The target is a Sel1 repeat family protein from Plectus sambesii.

Target sequence: MYGMGKGVPQSDEEAVKWSRKAAEQGYAEAQFIMGMMYQEGKGVPQSDEEAVKWYKKAAGQGLAEAQANLGVMYQNGQGVPRSDEEAVKWYKKAAGQGLAEAQAYLALINMEKPGDQ

Starting nanobody (VHH), numbered sequentially along the chain: EVQLVESGGGLVQPGGSLRLSCAASGRISSDYYIGWFRQAPGQEREFVALIKLKTGKTDYSDSAKGRFTISRDNAKNTVYLQMNSLKPEDTGVYFCAAIDTIFRPNDYWGQGTQVTVSS

The predicted pose of the binder on its target:
Amino acid sequence: MYGMGKGVPQSDEEAVKWSRKAAEQGYAEAQFIMGMMYQEGKGVPQSDEEAVKWYKKAAGQGLAEAQANLGVMYQNGQGVPRSDEEAVKWYKKAAGQGLAEAQAYLALINMEKPGDQ
Amino acid sequence: EVQLVESGGGLVQPGGSLRLSCAASGRISSDYYIGWFRQAPGQEREFVALIKLKTGKTDYSDSAKGRFTISRDNAKNTVYLQMNSLKPEDTGVYFCAAIDTIFRPNDYWGQGTQVTVSS
Repeated sequence: MYGMGKGVPQSDEEAVKWSRKAAEQGYAEAQFIMGMMYQEGKGVPQSDEEAVKWYKKAAGQGLAEAQANLGVMYQNGQGVPRSDEEAVKWYKKAAGQGLAEAQAYLALINMEKPGDQ
Repeated sequence: EVQLVESGGGLVQPGGSLRLSCAASGRISSDYYIGWFRQAPGQEREFVALIKLKTGKTDYSDSAKGRFTISRDNAKNTVYLQMNSLKPEDTGVYFCAAIDTIFRPNDYWGQGTQVTVSS
């Protein structure tokens, strides 16, 4: 995995540089890392819009963690117009791959629906 | 920063009951949810129950509905899972997690507590 932050001390800017190269080459985990770095403003200026662009690439390649994070972005209207329908769609994809956090996010959305118990 | 510690697991006969506790050792915003999850040997972790700390509203997986009850004691900073009518299929390590709805992909997880329902 480019980005070298795991197990080797690096500046956030160096981690972004390496992760971006891998992400531009289509590696889904690097695309997910780019999404997180933009969402947190680590090594790049913070941007929910940029985070969503990268999450969409990784999620489109089937990475469950990116699908869950993209769902969160839709649920909160971060970088995209708020949409529980889109959030549920992405959470279902991640949960279908066995990601337990996505199952909890689906339950959470059901709890926030009007008229639900 | 939050640390979660589960307790209350053990060995129980089918049909029996257990009450699990999830104690938090730091400040948890009332906007957080606490969830219970479980993992049987060789299987993926699965969702069991969820509670919103602010309102007490709950939701359950299909396998838990009607048998398990999640509840909170805000004064003790603790969430409980009451498990009734236990089946061998409920055997596994039970984890609690603090879930933030704002964005973070890494929720806080406890170490787990073993529940064994002997047939």

Every structure and outcome described here is a prediction, and none rests on a binding measurement.

## Trial 1: Y33E + K57Y

What happens when the binder takes Y33E + K57Y, in CDR1 and CDR2?

Result: It is a poorer predicted binder than the starting design. Originally, binder Y33 rests against target L108 and M111 and hydrogen-bonds to E112, while binder K57 lies along target M111 and bonds to its backbone. The model cannot place the variant reliably. Adding an acid and removing a base near target E112 may be unfavorable, but the two effects cannot be separated.

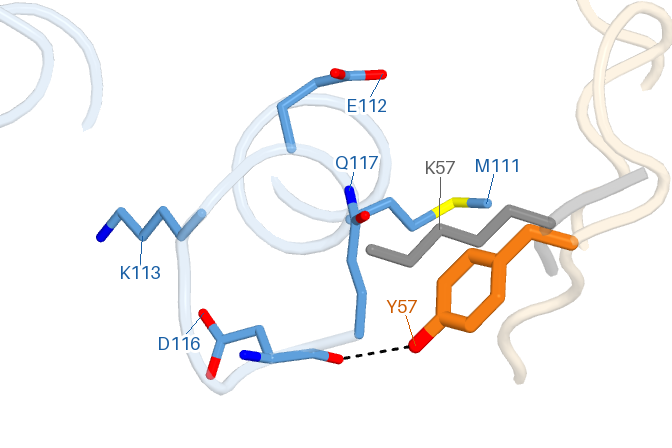
K57Y near target M111, E112 and D116, with the old side chain gray, the new one orange and target residues blue. Dashes in these pictures mark polar contacts in a single prediction; some don't hold up in repeat predictions, and the text doesn't count them.

## Trial 2: Y33N + P105T

How does the starting design respond to Y33N + P105T, in CDR1 and CDR3?

Result: By the model, it is about as likely to bind as before. Binder N33 touches target L108 but no longer reaches M111 or E112. Binder P105 only grazes target M36 and N69, and T105 has no lasting contact. Binder F103 also leaves target Q39 and E40. These contacts, including the tyrosine's hydrogen bond, appear dispensable in this combination. Neither replacement is kept.

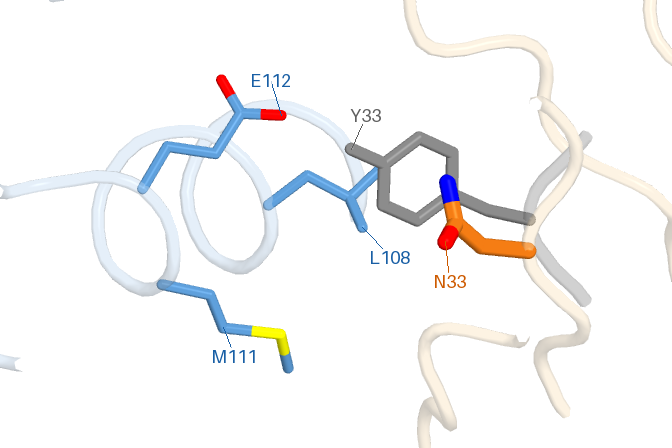
Y33N beside target L108, M111 and E112.

## Trial 3: L50F

What does L50F, an aromatic replacement in the binder's CDR2, do alone?

Result: The model finds the variant less likely to bind than the starting design. Binder L50 sits against A107, L108 and M111, a nonpolar patch on a target helix. With phenylalanine there is no dependable pose, so its contacts are unknown. A larger, rigid ring may fit this patch less well than leucine does.

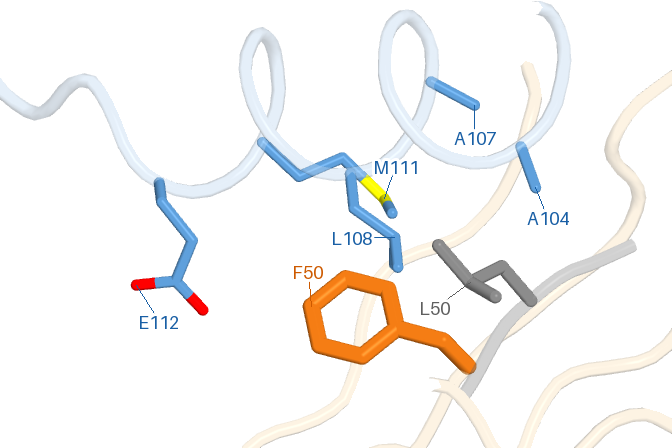
L50F with target A104, A107, L108 and M111.

## Trial 4: I99F

How does the binder fare with I99F in CDR3?

Result: It is neither a better nor a poorer predicted binder, and the starting design stays. Isoleucine and phenylalanine both lie against target Y105, although binder F103 loses its contact with target E40 in the variant. Position 99 seems to have room for a larger nonpolar side chain, without any evident gain from it.

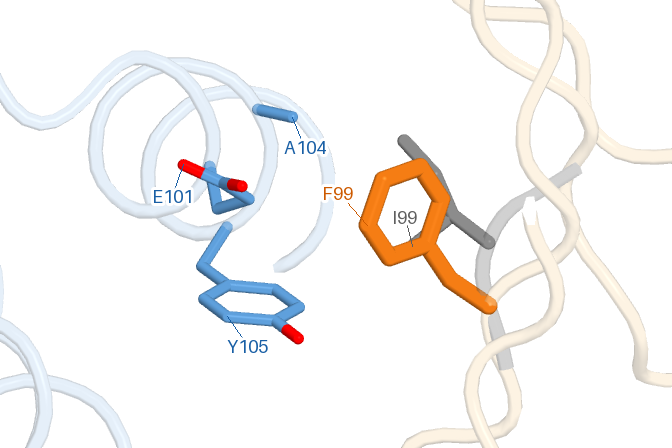
I99F with target E101, A104 and Y105.

## Trial 5: K52E + I99N

What follows from K52E + I99N, in the binder's CDR2 and CDR3?

Result: This is a far poorer predicted binder than the starting design. Binder K52 normally forms a salt bridge with target E112, and binder I99 meets the ring of target Y105. The variant's placement is uncertain. Glutamate could turn attraction into repulsion, and asparagine could weaken a nonpolar contact, so either or both may be responsible.

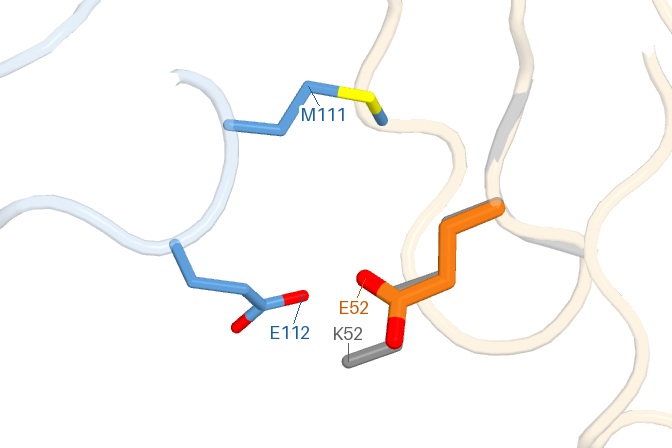
K52E laid onto the earlier design's pose, near target M111 and E112.

## Trial 6: Y33R + I51E

What is the effect of two new charges, Y33R + I51E, in CDR1 and CDR2?

Result: Binding is far less likely than for the starting design, by the model, and no trustworthy pose emerges. Arginine replaces the binder ring that covers target L108 and M111. Binder I51 has no stable target contact, but this position usually points into a nanobody's core, where a charge could disturb the fold. The loss therefore cannot be assigned to arginine alone.

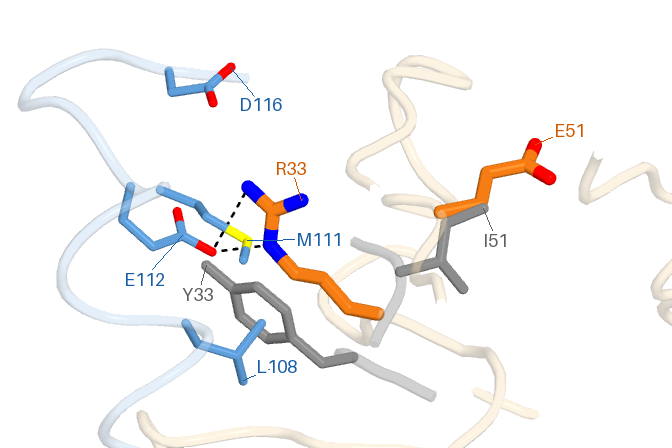
Y33R + I51E with target L108, M111, E112 and D116.

## Trial 7: L50F + K57M

How do the CDR2 replacements L50F + K57M behave together?

Result: They make a far poorer predicted binder than the starting design. The model does not settle on a complex. The drop is larger than with L50F alone, which suggests that K57M adds a cost. Methionine could still lie against target M111, but it lacks the charged amino group with which lysine can bond to that residue's backbone.

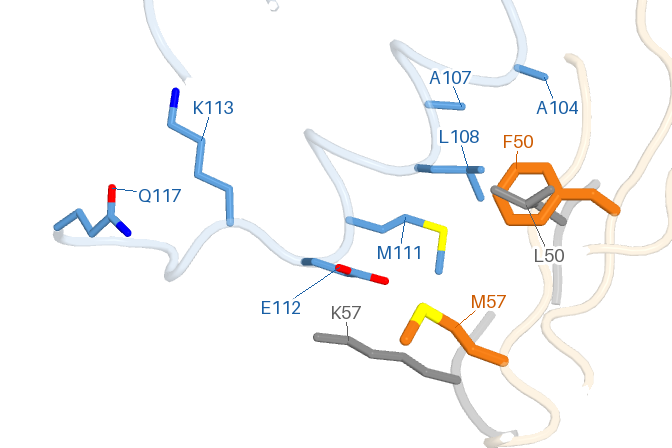
L50F + K57M with target A107, L108, M111 and E112.

## Trial 8: Y33H + I99A

What comes of Y33H + I99A, in the binder's CDR1 and CDR3?

Result: The model rates the variant far less likely to bind than the starting design. Its contacts cannot be assigned with confidence. Both side chains shrink, one facing target L108 and M111 and the other facing target Y105. Since asparagine is tolerated at binder position 33 in trial 2, lost bulk at 99 is a plausible cause, though it is not tested alone.

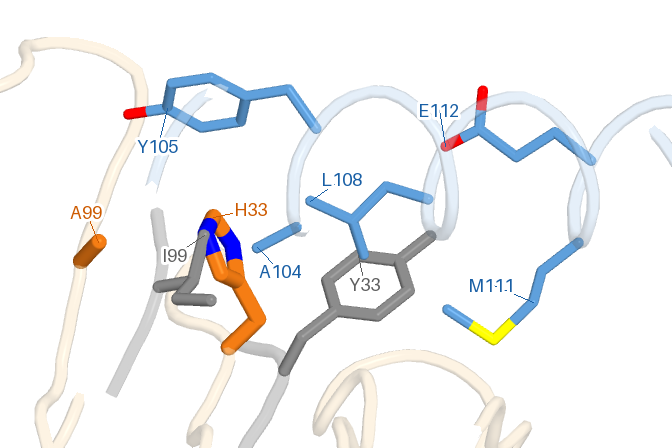
Y33H + I99A with target Y105, L108, M111 and E112.

## Trial 9: F103N + D107N

What do two asparagines in CDR3, F103N + D107N, do to the design?

Result: The variant is a better predicted binder and becomes the best design so far. Binder F103 leans on target Q39 and E40, whereas N103 makes no persistent contact here. Binder N107 keeps the hydrogen bond that D107 makes to target Y105. No new contact explains the gain. Removing a greasy ring from polar surroundings may help, as may removing a negative charge near an acidic surface.

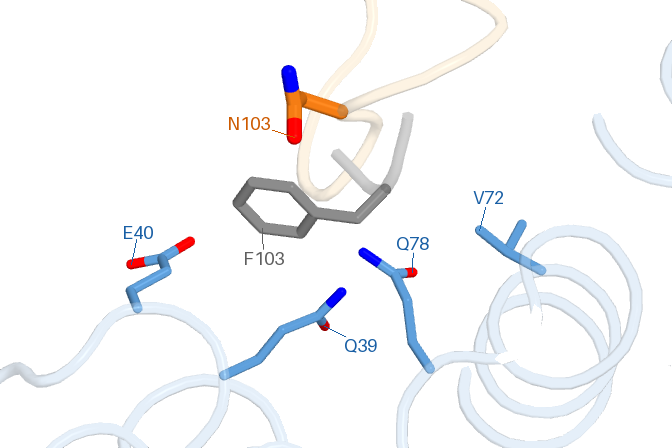
F103N with target Q39, E40, V72 and Q78.

## Trial 10: L50N + I99V

With both asparagines carried forward, what does L50N + I99V do in CDR2 and CDR3?

Result: By the model, the variant is far less likely to bind than the best design so far. No reliable pose is available. Asparagine puts a polar group where binder L50 meets target A107, L108 and M111, and valine shortens the side chain facing target Y105. Both could erode nonpolar packing.

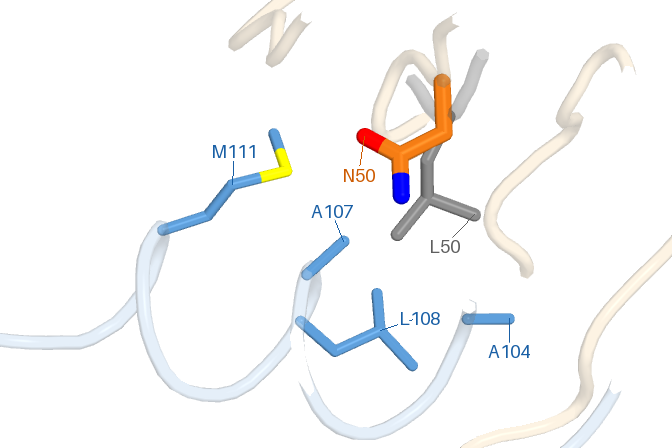
L50N with target A104, A107, L108 and M111.

## Trial 11: L50M + I102F

How does a nonpolar pair, L50M + I102F in CDR2 and CDR3, compare with the best design so far?

Result: It gives a poorer predicted binder. Binder M50 keeps target A107 and L108 and gains A104, but loses M111. Binder I102 has a backbone hydrogen bond to target N76, which F102 merely brushes. Either loss could matter, and keeping both side chains nonpolar is apparently not enough.

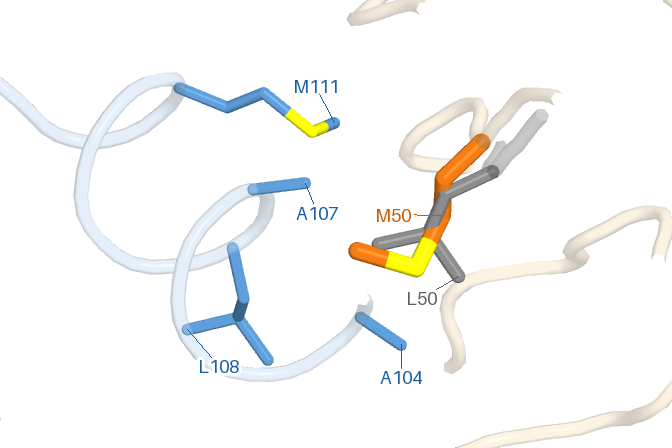
L50M with target A104, A107, L108 and M111.

## Trial 12: T101R + N106R

What happens when CDR3 receives two arginines, T101R + N106R?

Result: The design is more likely to bind, by the model, and both replacements are kept. Binder R101 retains threonine's contact with target L108, reaches V72, and hydrogen-bonds to Q75 and Y91. Where binder N106 has no regular partner, R106 forms a salt bridge with target E40, despite the like charge of target K42 nearby. Longer reach and positive charge probably suit this surface, though neither arginine can be credited separately.

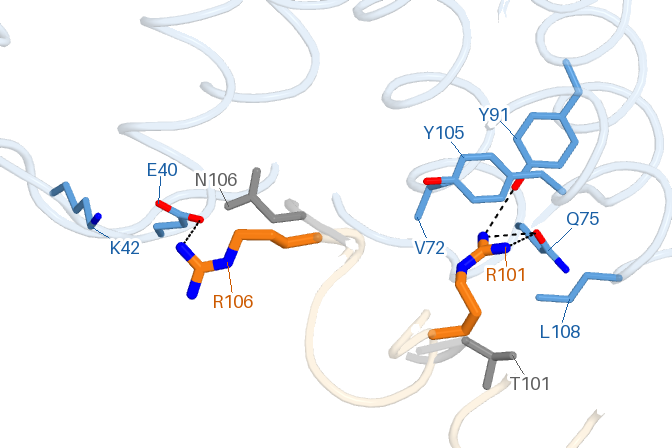
T101R + N106R with target E40, K42, V72, Q75, Y91 and L108.

## Trial 13: I102T

What does I102T, a smaller and more polar replacement in CDR3, bring?

Result: A better predicted binder emerges and becomes the best design so far. At this stage neither I102 nor T102 of the binder holds a consistent target contact, so contacts do not explain the gain. Threonine may simply suit a water-exposed loop position better.

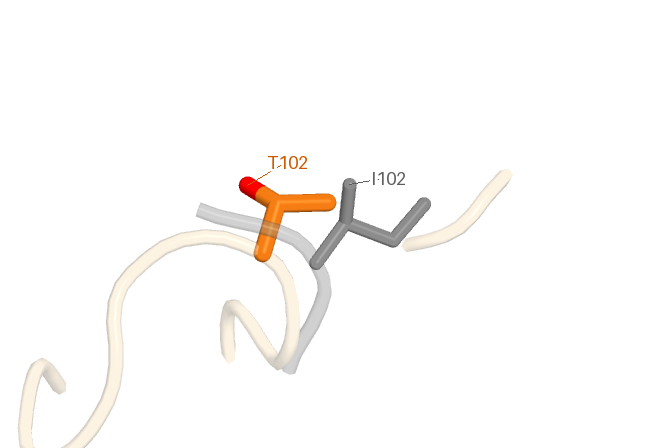
I102T in the binder, with no target residue close enough to be drawn.

## Trial 14: L50Y + R101D

How does the best design so far respond to L50Y + R101D, in CDR2 and CDR3?

Result: It becomes far less likely to bind, by the model, which finds no convincing pose. Tyrosine may crowd the patch occupied by binder L50, as suspected for phenylalanine. Aspartate is probably too short to replace the bonds from binder R101 to target Q75 and Y91, and it brings negative charge toward target E112. Neither replacement is kept.

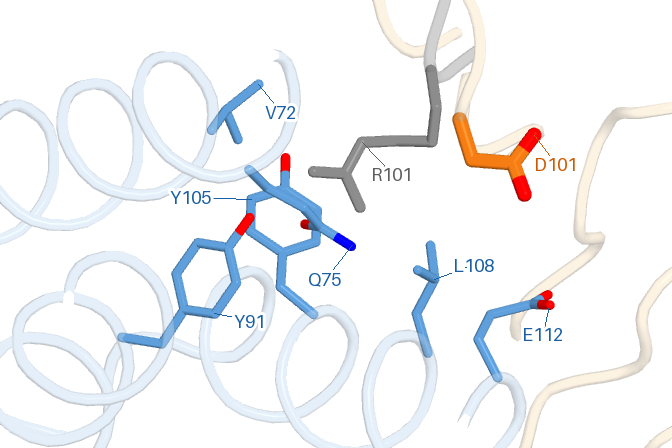
R101D laid onto the earlier design's pose, with target V72, Q75, Y91, L108 and E112.

## Trial 15: D100S

What is the effect of removing an acid from CDR3 with D100S?

Result: The variant is a poorer predicted binder than the best design so far. Binder D100 has no firm target contact, while S100 bonds through its backbone to target Y105. Binder N103 gains target N69 and V72, and binder R104 gains target Q39. However, binder R101 loses target V72, and binder R106 loses its salt bridge to target E40. Aspartate may help organize the loop, and new contacts alone do not ensure a gain.

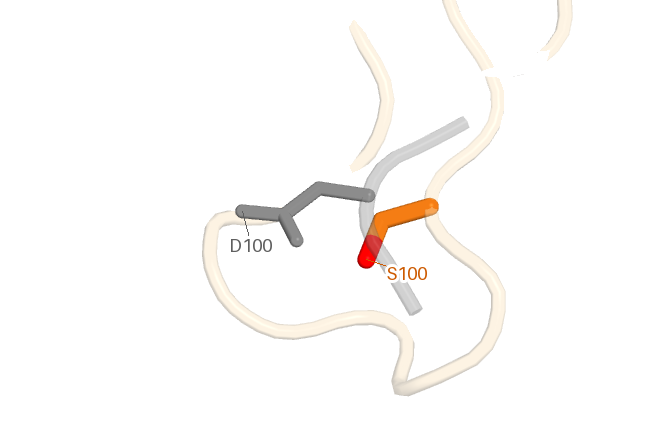
D100S in the binder, with no target residue near enough to be shown.

## Trial 16: K57R + P105S

What follows from K57R + P105S, in the binder's CDR2 and CDR3?

Result: The model makes this variant more likely to bind than the best design so far, and both replacements stay. Binder R57 preserves the hydrogen bond to the backbone of target M111, lies against M111 and D116, and forms a salt bridge with D116. Binder S105 hydrogen-bonds to target E40, where proline has no lasting contact. Elsewhere, binder L50, D100 and R101 gain contacts with target A104, Y105 and N76 respectively, while R101 leaves target V72. Both new side chains engage target acids, so either may contribute.

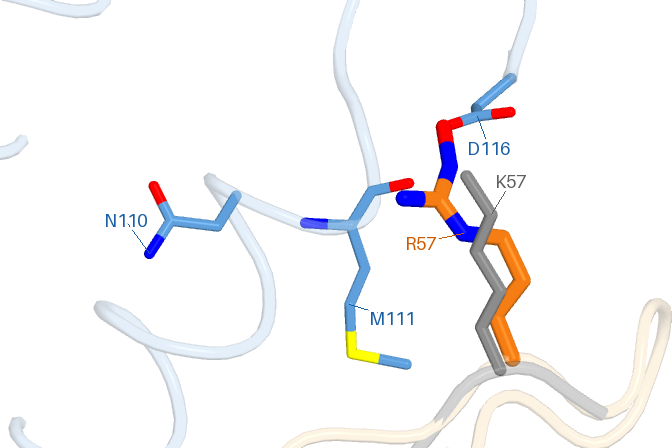
K57R with target N110, M111 and D116.

## The final design

The design from trial 16 is the best overall and a far better predicted binder than the start. It carries K57R + T101R + I102T + F103N + P105S + N106R + D107N, and its interface is modelled with confidence.

Final sequence: EVQLVESGGGLVQPGGSLRLSCAASGRISSDYYIGWFRQAPGQEREFVALIKLKTGRTDYSDSAKGRFTISRDNAKNTVYLQMNSLKPEDTGVYFCAAIDRTNRSRNYWGQGTQVTVSS

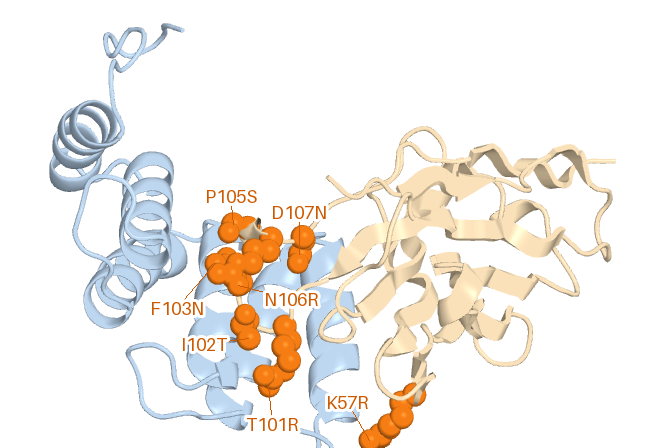
The whole final complex, with the target pale blue, the binder pale orange and side chains that differ from the start as orange spheres.

## What this target wants

The predictions favor a nonpolar center on the target helix running from A100 to E112. Binder framework residues F37, R45, F47 and W109 cover its first part, though no trial tests them. Binder L50 and Y33 cover target L108 and M111, and binder I99 meets target Y105. Leucine is favored at 50, and isoleucine or phenylalanine serves at 99.

Around this center, the predictions favor positive or polar side chains facing target acids. In the final complex, binder K52 and R101 pair with target E112, binder R57 with target D116, and binder R104 with target E101. Binder N103 and S105 hydrogen-bond to target E40, binder N107 to target E101 and Y105, and binder T102 meets target N76 and Q78. CDR3 contacts shift between designs, and the earlier salt bridge from binder R106 is absent, so individual pairings deserve caution.

The predictions argue against an aromatic ring at binder position 50 and against exchanging D100 for serine. Less certainly, because the evidence comes from paired replacements, they disfavor acids at 33, 51, 52 or 101, smaller side chains at 99, and losing the positive charge at 57.